# Edits to a minibinder against an ATP phosphoribosyltransferase regulatory subunit

The target, from Lactococcus lactis subsp. cremoris: MQQNPLEALTLKNTIVEIGSAAFFKRLCELSGGDAPLFSELLEKKSLSGMKAFVDKHEMRGAPRDLLLALMTTTDLPTMKKLVLATGDEKLSQALEMLEALNLPDKTAICQIHYDFAMVPAMGYYTGLMFQVYVEGVAQAVISGGRYDKLLKQFGKTTGSIGFCVHMDNVMKGLNND

The starting 77-residue binder: DEDEILELKRVIIIGDDVIIIFRNNGDRMPTEEEFDEALKKALDRLPPEIRELIKRALEIVPKPLLINLIYVFRIFR

The predicted pose of the binder on its target:
């Protein structure tokens, strides 16, 4: 009678968002020291809030253009031009990591998006990160990134990447059916 | 005599979060078969009652994406 509930999560209505903890961290450094507000604006996708923020901090030129475009720019070539105009090397290095992913074009089962405004879900992500969403669940069911910071207490973390399954959020997806 | 291109490093369970960490020991992109083998080792470390849940949850993520992330991570140390 009842089909396996886990099959409802496979291969449909999945969104994968790719971001960079390094990019976010550098943006916070450039935000003039008001990182909590800046982070909130990114999480809310608040264009009007970001306009007020850049005006309050008297930002001009390329840094202003970049911050105003963060939430609406989804392609790497456009973001690279915005970052190049700022002259910031750390932002450029973070984009190089995203570009190296060379994402596959042929996944018909999920949408894959860049999110240059992604705020790290976990404080220990230090490089590339991703979040996976399923229909009906507002929070990520899977997240991933570099775990160098988490593992450094063991003295050896270079070259480590992983992912986290958020079982509570997975169960919410199963219960929607 | 086991030459593991993709090495399972750690499986961590914190509350409802299951974290699986790998390292790419090779100089090339791991194959899907190599990824599946490493993942099986991770699943074997989990308590039996959550293995199927974790296995099925991970199947919603495109394998090429996970493998690509593991490979790119090696390049940008």
């Amino acid at each position: 009678m009842q089909q396996n509930p886990l099959e409802a999560l496979t291969l449909k209505n999945t969104i994968v968002e790719i971001g960079s903890a390094a990019f976010f961290k550098r943006l916070c450094e450039l935000s003039g020291g008001d990182a909590p507000l800046f982070s909130e604006l990114l999480e809310k996708k608040s264009l009007s809030g970001m306009k007020a923020f850049v005006d309050k901090h008297e930002m001009r030129g390329a840094p202003r253009d970049l911050l105003l475009a963060l939430m609406t720019t989804t392609d790497l070539p456009t973001m690279k031009k915005l970052v190049l105009a700022t002259g910031d090397e750390k932002l450029s290095q973070a984009l190089e990591m995203l570009e190296a992913l060379n994402l596959p074009d042929k996944t018909a089962i999920c949408q894959i998006h860049y999110d240059f405004a992604m705020v790290p879900a976990m404080g220990y992500y230090t490089g590339l990160m991703f979040q996976v969403y399923v229909e009906g669940v507002a929070q990520a069911v899977i997240s991933g990134g570099r775990y160098d910071k988490l593992l450094k207490q063991f003295g050896k973390t270079t070259g480590s990447i992983g992912f986290c399954v958020h079982m509570d959020n997975v169960m919410k997806g199963l219960n929607n059916d | 005599d086991e030459d593991e291109i993709l090495e399972l490093k750690r499986v961590i369970i914190i509350g409802d979060d299951v974290i699986i960490i790998f390292r790419n020991n090779g100089d090339r992109m791991p194959t899907e078969e190599e990824f599946d083998e490493a993942l099986k080792k991770a699943l074997d470390r989990l308590p039996p009652e959550i293995r199927e849940l974790i296995k099925r949850a991970l199947e919603i993520v495109p394998k090429p994406l996970l493998i690509n992330l593991i490979y790119v991570f090696r390049i940008f140390r």

The binder's second strand pairs with the target strand running from Ile161 to His166. Its second helix lies over target Val165, Met167 and Val170, and its third against target Leu101, Phe130 and Ile161. All structures, and all verdicts on whether an edit helps, harms or leaves binding alone, come from computation rather than measurement.

## 1. D17F, I21Y and V72I

This design scores far below the parent sequence. Phe17 packs on target His166 but gives up the hydrogen bond Asp17 made to it. Tyr21 keeps target Tyr147 while trading Leu151 and Ser160 for Leu150 and Ile161, and Ile72 shifts from target Ala100 toward Leu128. The missing hydrogen bond may matter, though all three side chains also grow.

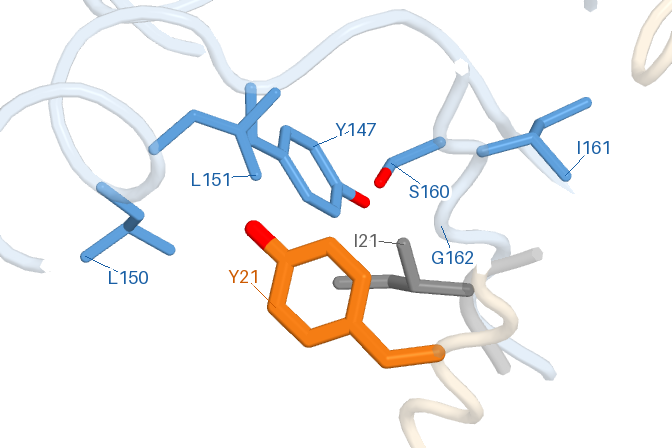
I21Y near target Tyr147, Leu150 and Ile161, with the old side chain gray, the new one orange and target residues blue. These views use one predicted model apiece and draw its polar contacts as dashes; the text counts only contacts that most of the models share.

## 2. V18D and L58W

The pair brings a large predicted loss, and no reliable pose emerges. In the parent sequence, binder Val18 packs on target Met167, and binder Leu58 on target Phe163 and Val165. Either a carboxylate or a bulky indole could plausibly disrupt this hydrophobic patch.

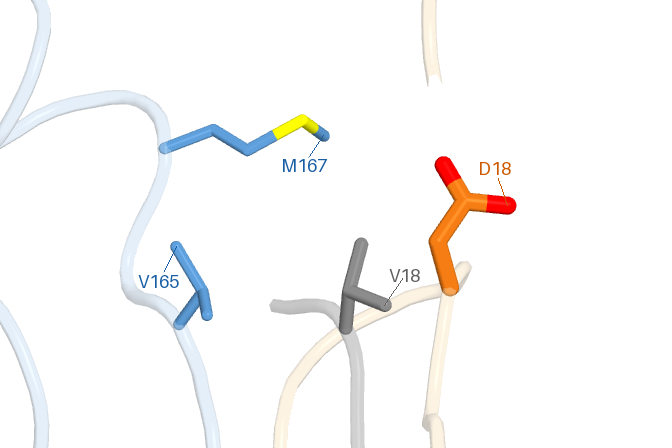
V18D, overlaid on the parent sequence's pose, beside target Val165 and Met167.

## 3. I20T, R23M and R56I

These edits score far below the parent sequence, leaving the binder's placement uncertain. Threonine makes position 20 more polar where it packed on target Phe163, and Ile56 cannot form Arg56's salt bridge to target Glu7. Binder Arg23 only grazed the target, so the other two edits are likelier causes.

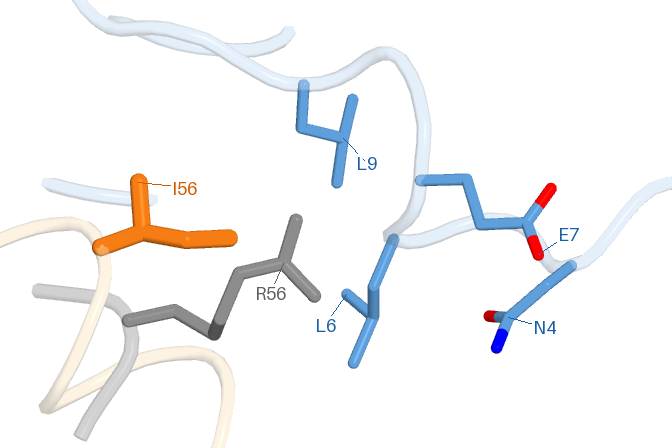
R56I near target Leu6, Glu7 and Leu9.

## 4. I60R, I67L and L69G

The predicted loss is large, with no dependable model of the complex. Arg60 brings charge where isoleucine met target Val132 and Ile142. Gly69 removes the side chain that covered target Leu101 and Phe130, and may weaken the binder's third helix. Binder Ile67 had no consistent target contact.

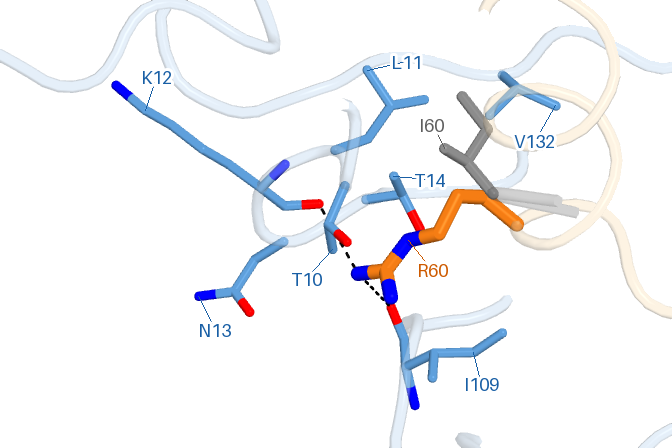
I60R near target Leu11, Ile109 and Val132.

## 5. R10V and L69V

This design scores below the parent sequence. Binder Arg10 had only brushed the target, whereas shortening Leu69 forfeits its packing on target Leu101 and Phe130, suggesting that valine lacks the reach. Binder Ile60 also loses its contacts.

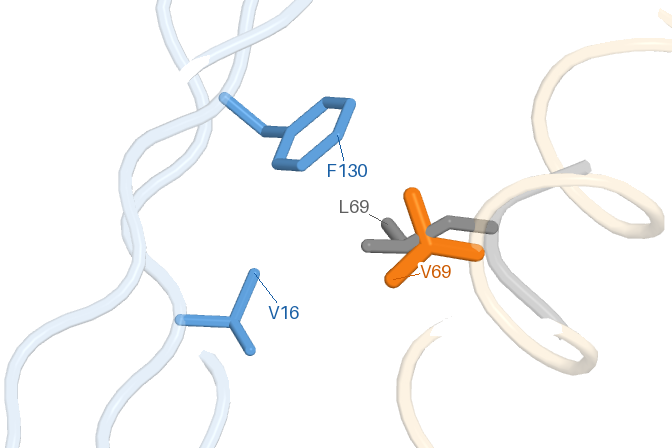
L69V near target Val16 and Phe130, with the old binder overlaid on the new pose.

## 6. I21N and V61I

The design scores about level with the parent sequence, which is retained. Asn21 only skims target Tyr147 and Leu151, where isoleucine packed, while Ile61 adds target Ile142 to its contact with Val132. Binder Phe35 and Leu66 lose contacts too. Either packing at position 21 matters little or the changes offset each other.

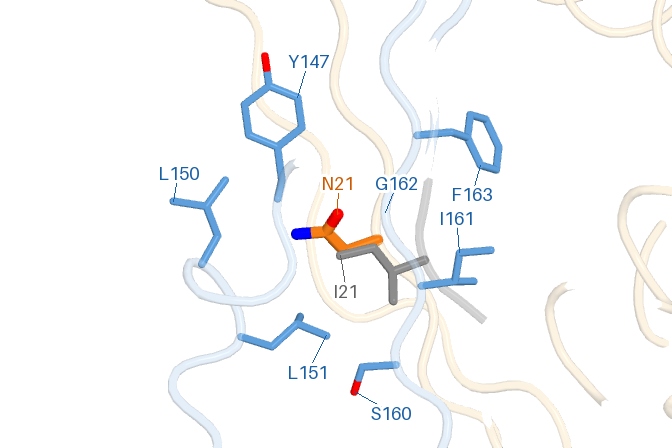
I21N beside target Tyr147, Leu151 and Ile161.

## 7. K9E and F73N

The result is a predicted gain, and both edits enter the parent sequence. Binder Lys9 had no stable partner, but Glu9 hydrogen-bonds to target Ser160. Asn73 preserves phenylalanine's packing on target Arg146 and Ile161. It adds a hydrogen bond to the backbone of target Leu128, and its own backbone bonds to target Arg146. A small amide seems to satisfy polar groups that a phenyl ring cannot, although either edit could supply the gain.

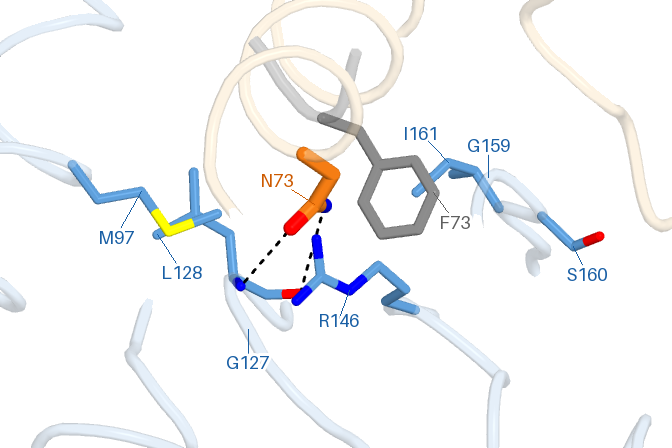
F73N among target Leu128, Arg146 and Ile161.

## 8. R10S, L65V and I70P

Together these score below the parent sequence. Binder position 10 has no lasting contact before or after, and Val65 exchanges target Val16 for Phe130. Pro70 still meets target Ile161, but proline lacks the backbone NH a helix needs. Distortion of the third helix could explain the loss and the shifted contacts of binder residues 60 to 64.

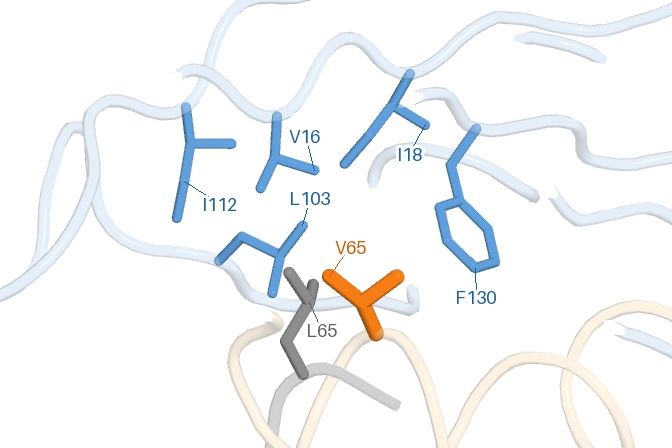
L65V near target Val16, Leu103 and Phe130.

## 9. E9D and V72L

No clear predicted change follows, and neither edit is kept. Asp9 replaces the hydrogen bond to target Ser160 with a salt bridge to target Lys156. Leu72 loses target Met97 but holds Ala100, Leu101 and Leu128. Each edit conserves its chemistry, which may explain the tolerance.

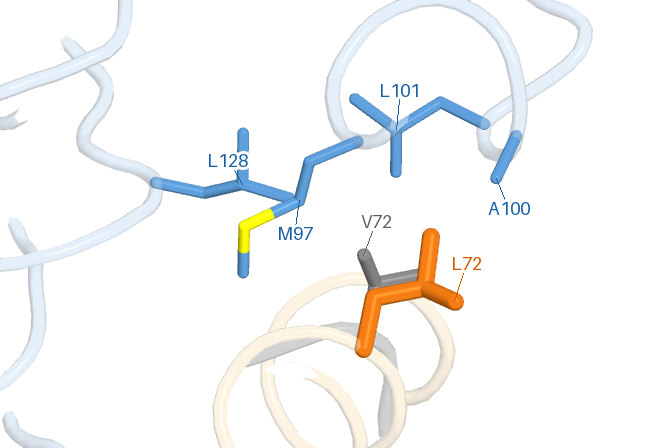
V72L against target Met97, Ala100, Leu101 and Leu128.

## 10. D16V, F22W and V72T

This combination gives a predicted loss. Val16 and Trp22 keep their backbone bonds to target Met167 and Ile161, respectively. Thr72 loses target Ala100 and places a hydroxyl among Met97, Leu101 and Leu128. That polarity may be costly, but the contacts change too little to identify a cause.

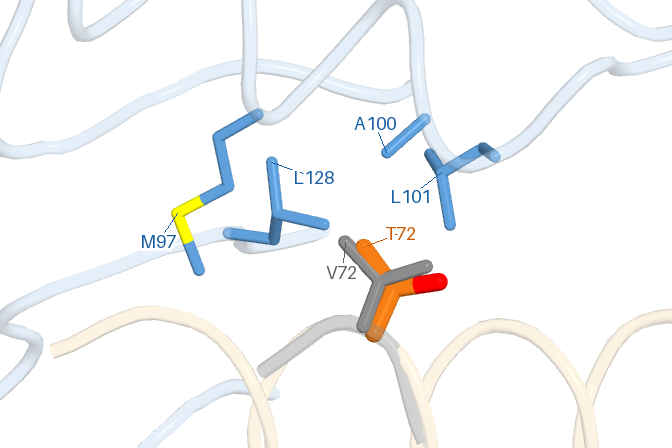
V72T against target Met97, Ala100, Leu101 and Leu128.

## 11. D16K and V18W

The design falls below the parent sequence, even though Lys16 removes a like-charge pairing with target Asp168. Trp18 retains valine's backbone bond to target Val165 and packing on Met167. However, binder Ile50 loses target Met167 and binder Leu53 loses target Met171, suggesting that the indole crowds the second helix.

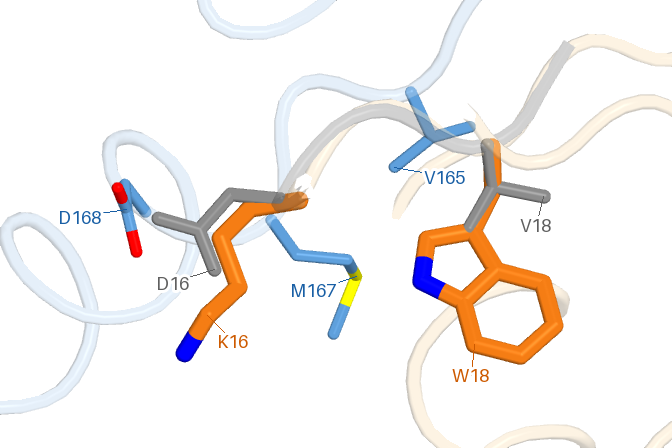
D16K and V18W beside target Val165, Met167 and Asp168.

## 12. D17T, N24L and I60S

This design scores above the parent sequence and replaces it. Thr17 keeps the hydrogen bond to target His166 while shedding a negative charge near Asp168, a plausible benefit. Leu24 loses the backbone bond Asn24 made to target Gly159. Ser60 gives up target Thr10, Val132 and Ile142 for Leu11, while binder Arg56 gains a hydrogen bond to the backbone of target Leu6. The smaller serine may let the second helix resettle, but no edit is tested alone.

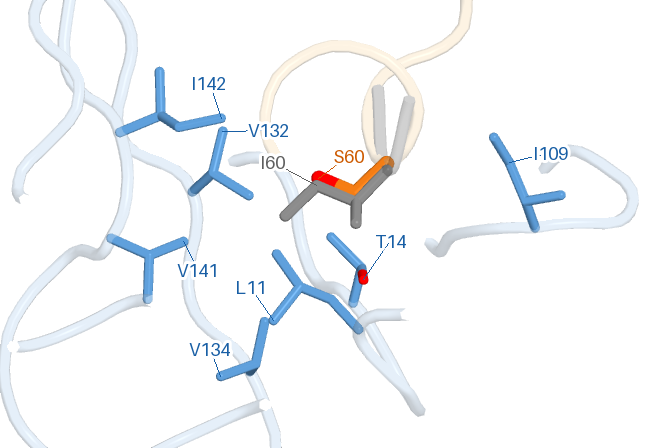
I60S near target Leu11, Val132 and Ile142.

## 13. D16N, I21F and R56K

The prediction is essentially unchanged, so the parent sequence stands. Asn16 removes the repulsion with target Asp168 but also loses a hydrogen bond to its backbone. Phe21 reaches beyond target Tyr147 to Leu150 and Leu151. Lys56, like arginine, bonds to the backbone of target Leu6 and Glu7, and adds Leu9. The extra contacts bring no evident net benefit.

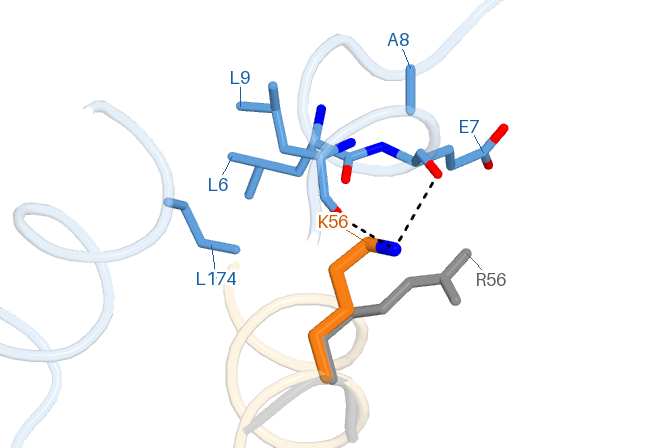
R56K beside target Leu6, Glu7 and Leu9.

## 14. R56K and L69I

These edits score on a par with the parent sequence and are not carried forward. Lys56 again bonds to the target backbone. Ile69 loses target Leu101 and Leu128 but, unlike valine in design 5, still packs on Phe130, which may be enough.

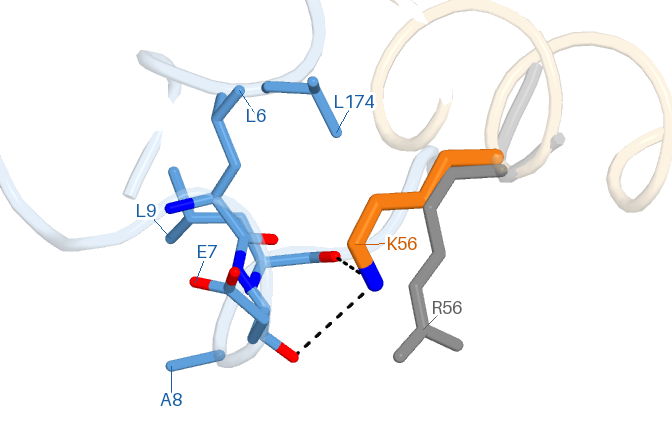
R56K near target Leu6, Glu7, Ala8 and Leu9.

## 15. E9K, A57G and L58R

A large predicted loss results, and the binder finds no convincing pose. Lys9 reverses the charge of the residue that bonded to target Ser160. Gly57 removes the methyl resting on target Ile142 and Val170, and Arg58 puts charge where leucine packed on target Val165. The starting binder docks with Lys9, so the helix edits are the stronger suspects.

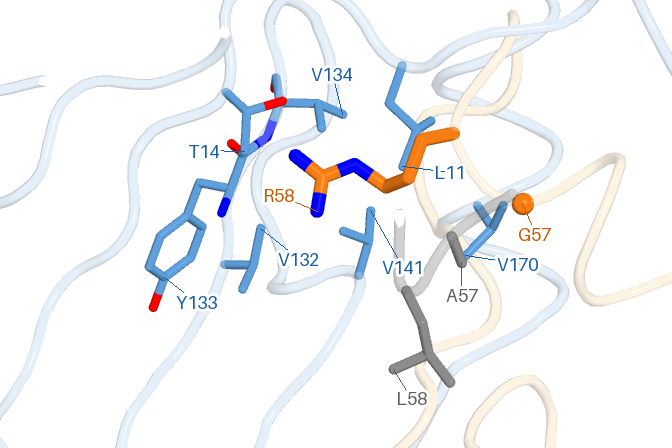
L58R and A57G, overlaid on the parent sequence's pose, near target Val132, Val141 and Val170.

## 16. D16N, I21G and I54V

The design roughly ties with the parent sequence, which stays. Asn16 keeps its backbone bond to target Met167. Gly21 scarcely meets target Tyr147, and Val54 loosens isoleucine's packing on target Val165 and Met167. With asparagine, phenylalanine and glycine all appearing in neutral designs, binder position 21 seems permissive.

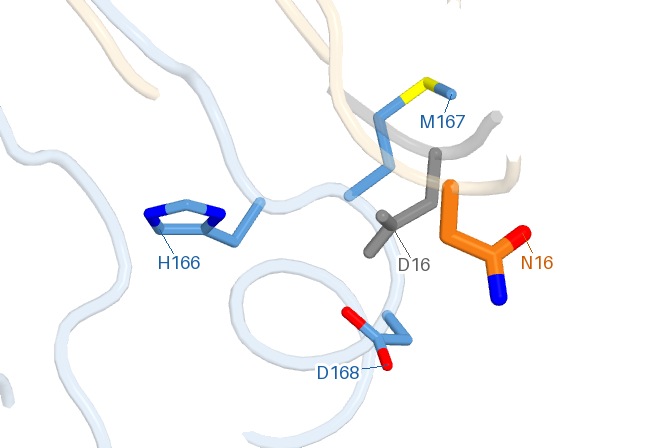
D16N beside target His166, Met167 and Asp168.

## 17. E52D and A57R

The outcome is a predicted loss. Asp52 drops a marginal contact with target Leu6 and Glu7. Arg57 retains alanine's contacts with target Ile142 and Val170 and adds Val141, but brings a long, charged side chain to a nonpolar surface. Binder Arg56 loses its bond to target Leu6, perhaps through crowding.

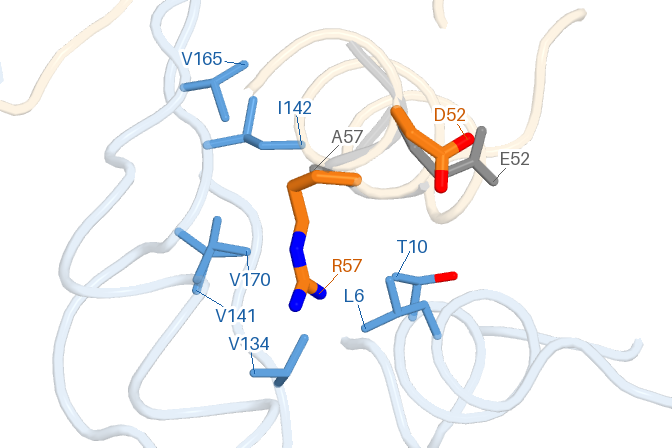
A57R and E52D near target Leu6, Val141, Ile142 and Val170.

## What the target asks of a binder

Design 12 is the best overall, scoring above the start with a confidently modelled interface. It carries K9E, D17T, N24L, I60S and F73N.

Its sequence: DEDEILELERVIIIGDTVIIIFRLNGDRMPTEEEFDEALKKALDRLPPEIRELIKRALESVPKPLLINLIYVNRIFR

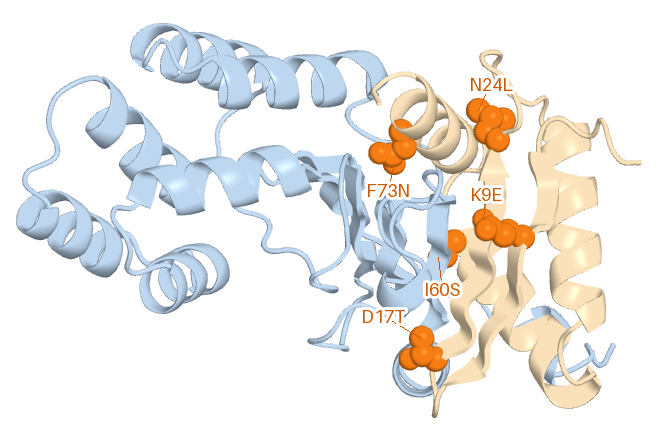
The final complex, with the target pale blue, the binder pale orange and side chains that differ from the start as orange spheres.

The predictions favor backbone pairing from binder positions 16, 18, 20 and 22 to target Met167, Val165, Phe163 and Ile161. Around this, they favor fitted hydrophobic side chains on the binder: Val18 and Leu58 over target Met167 and Val165, Ala57 against target Val170, leucine or isoleucine at 69 on target Phe130, and valine or leucine at 72 on target Leu101.

The favored polar groups have specific partners: an acid at binder position 9 for target Ser160 or Lys156, neutral Thr17 for target His166, arginine or lysine at 56 for the backbone around target Glu7, and Asn73 for the backbone of target Leu128. Serine is accommodated at 60, and position 21 is flexible.

Because the edits come in groups, the cautions are inferences. The predictions disfavor charge or great bulk at binder positions 18, 57 and 58, side chains too short to pack at 69, and glycine or proline within the contacting helices.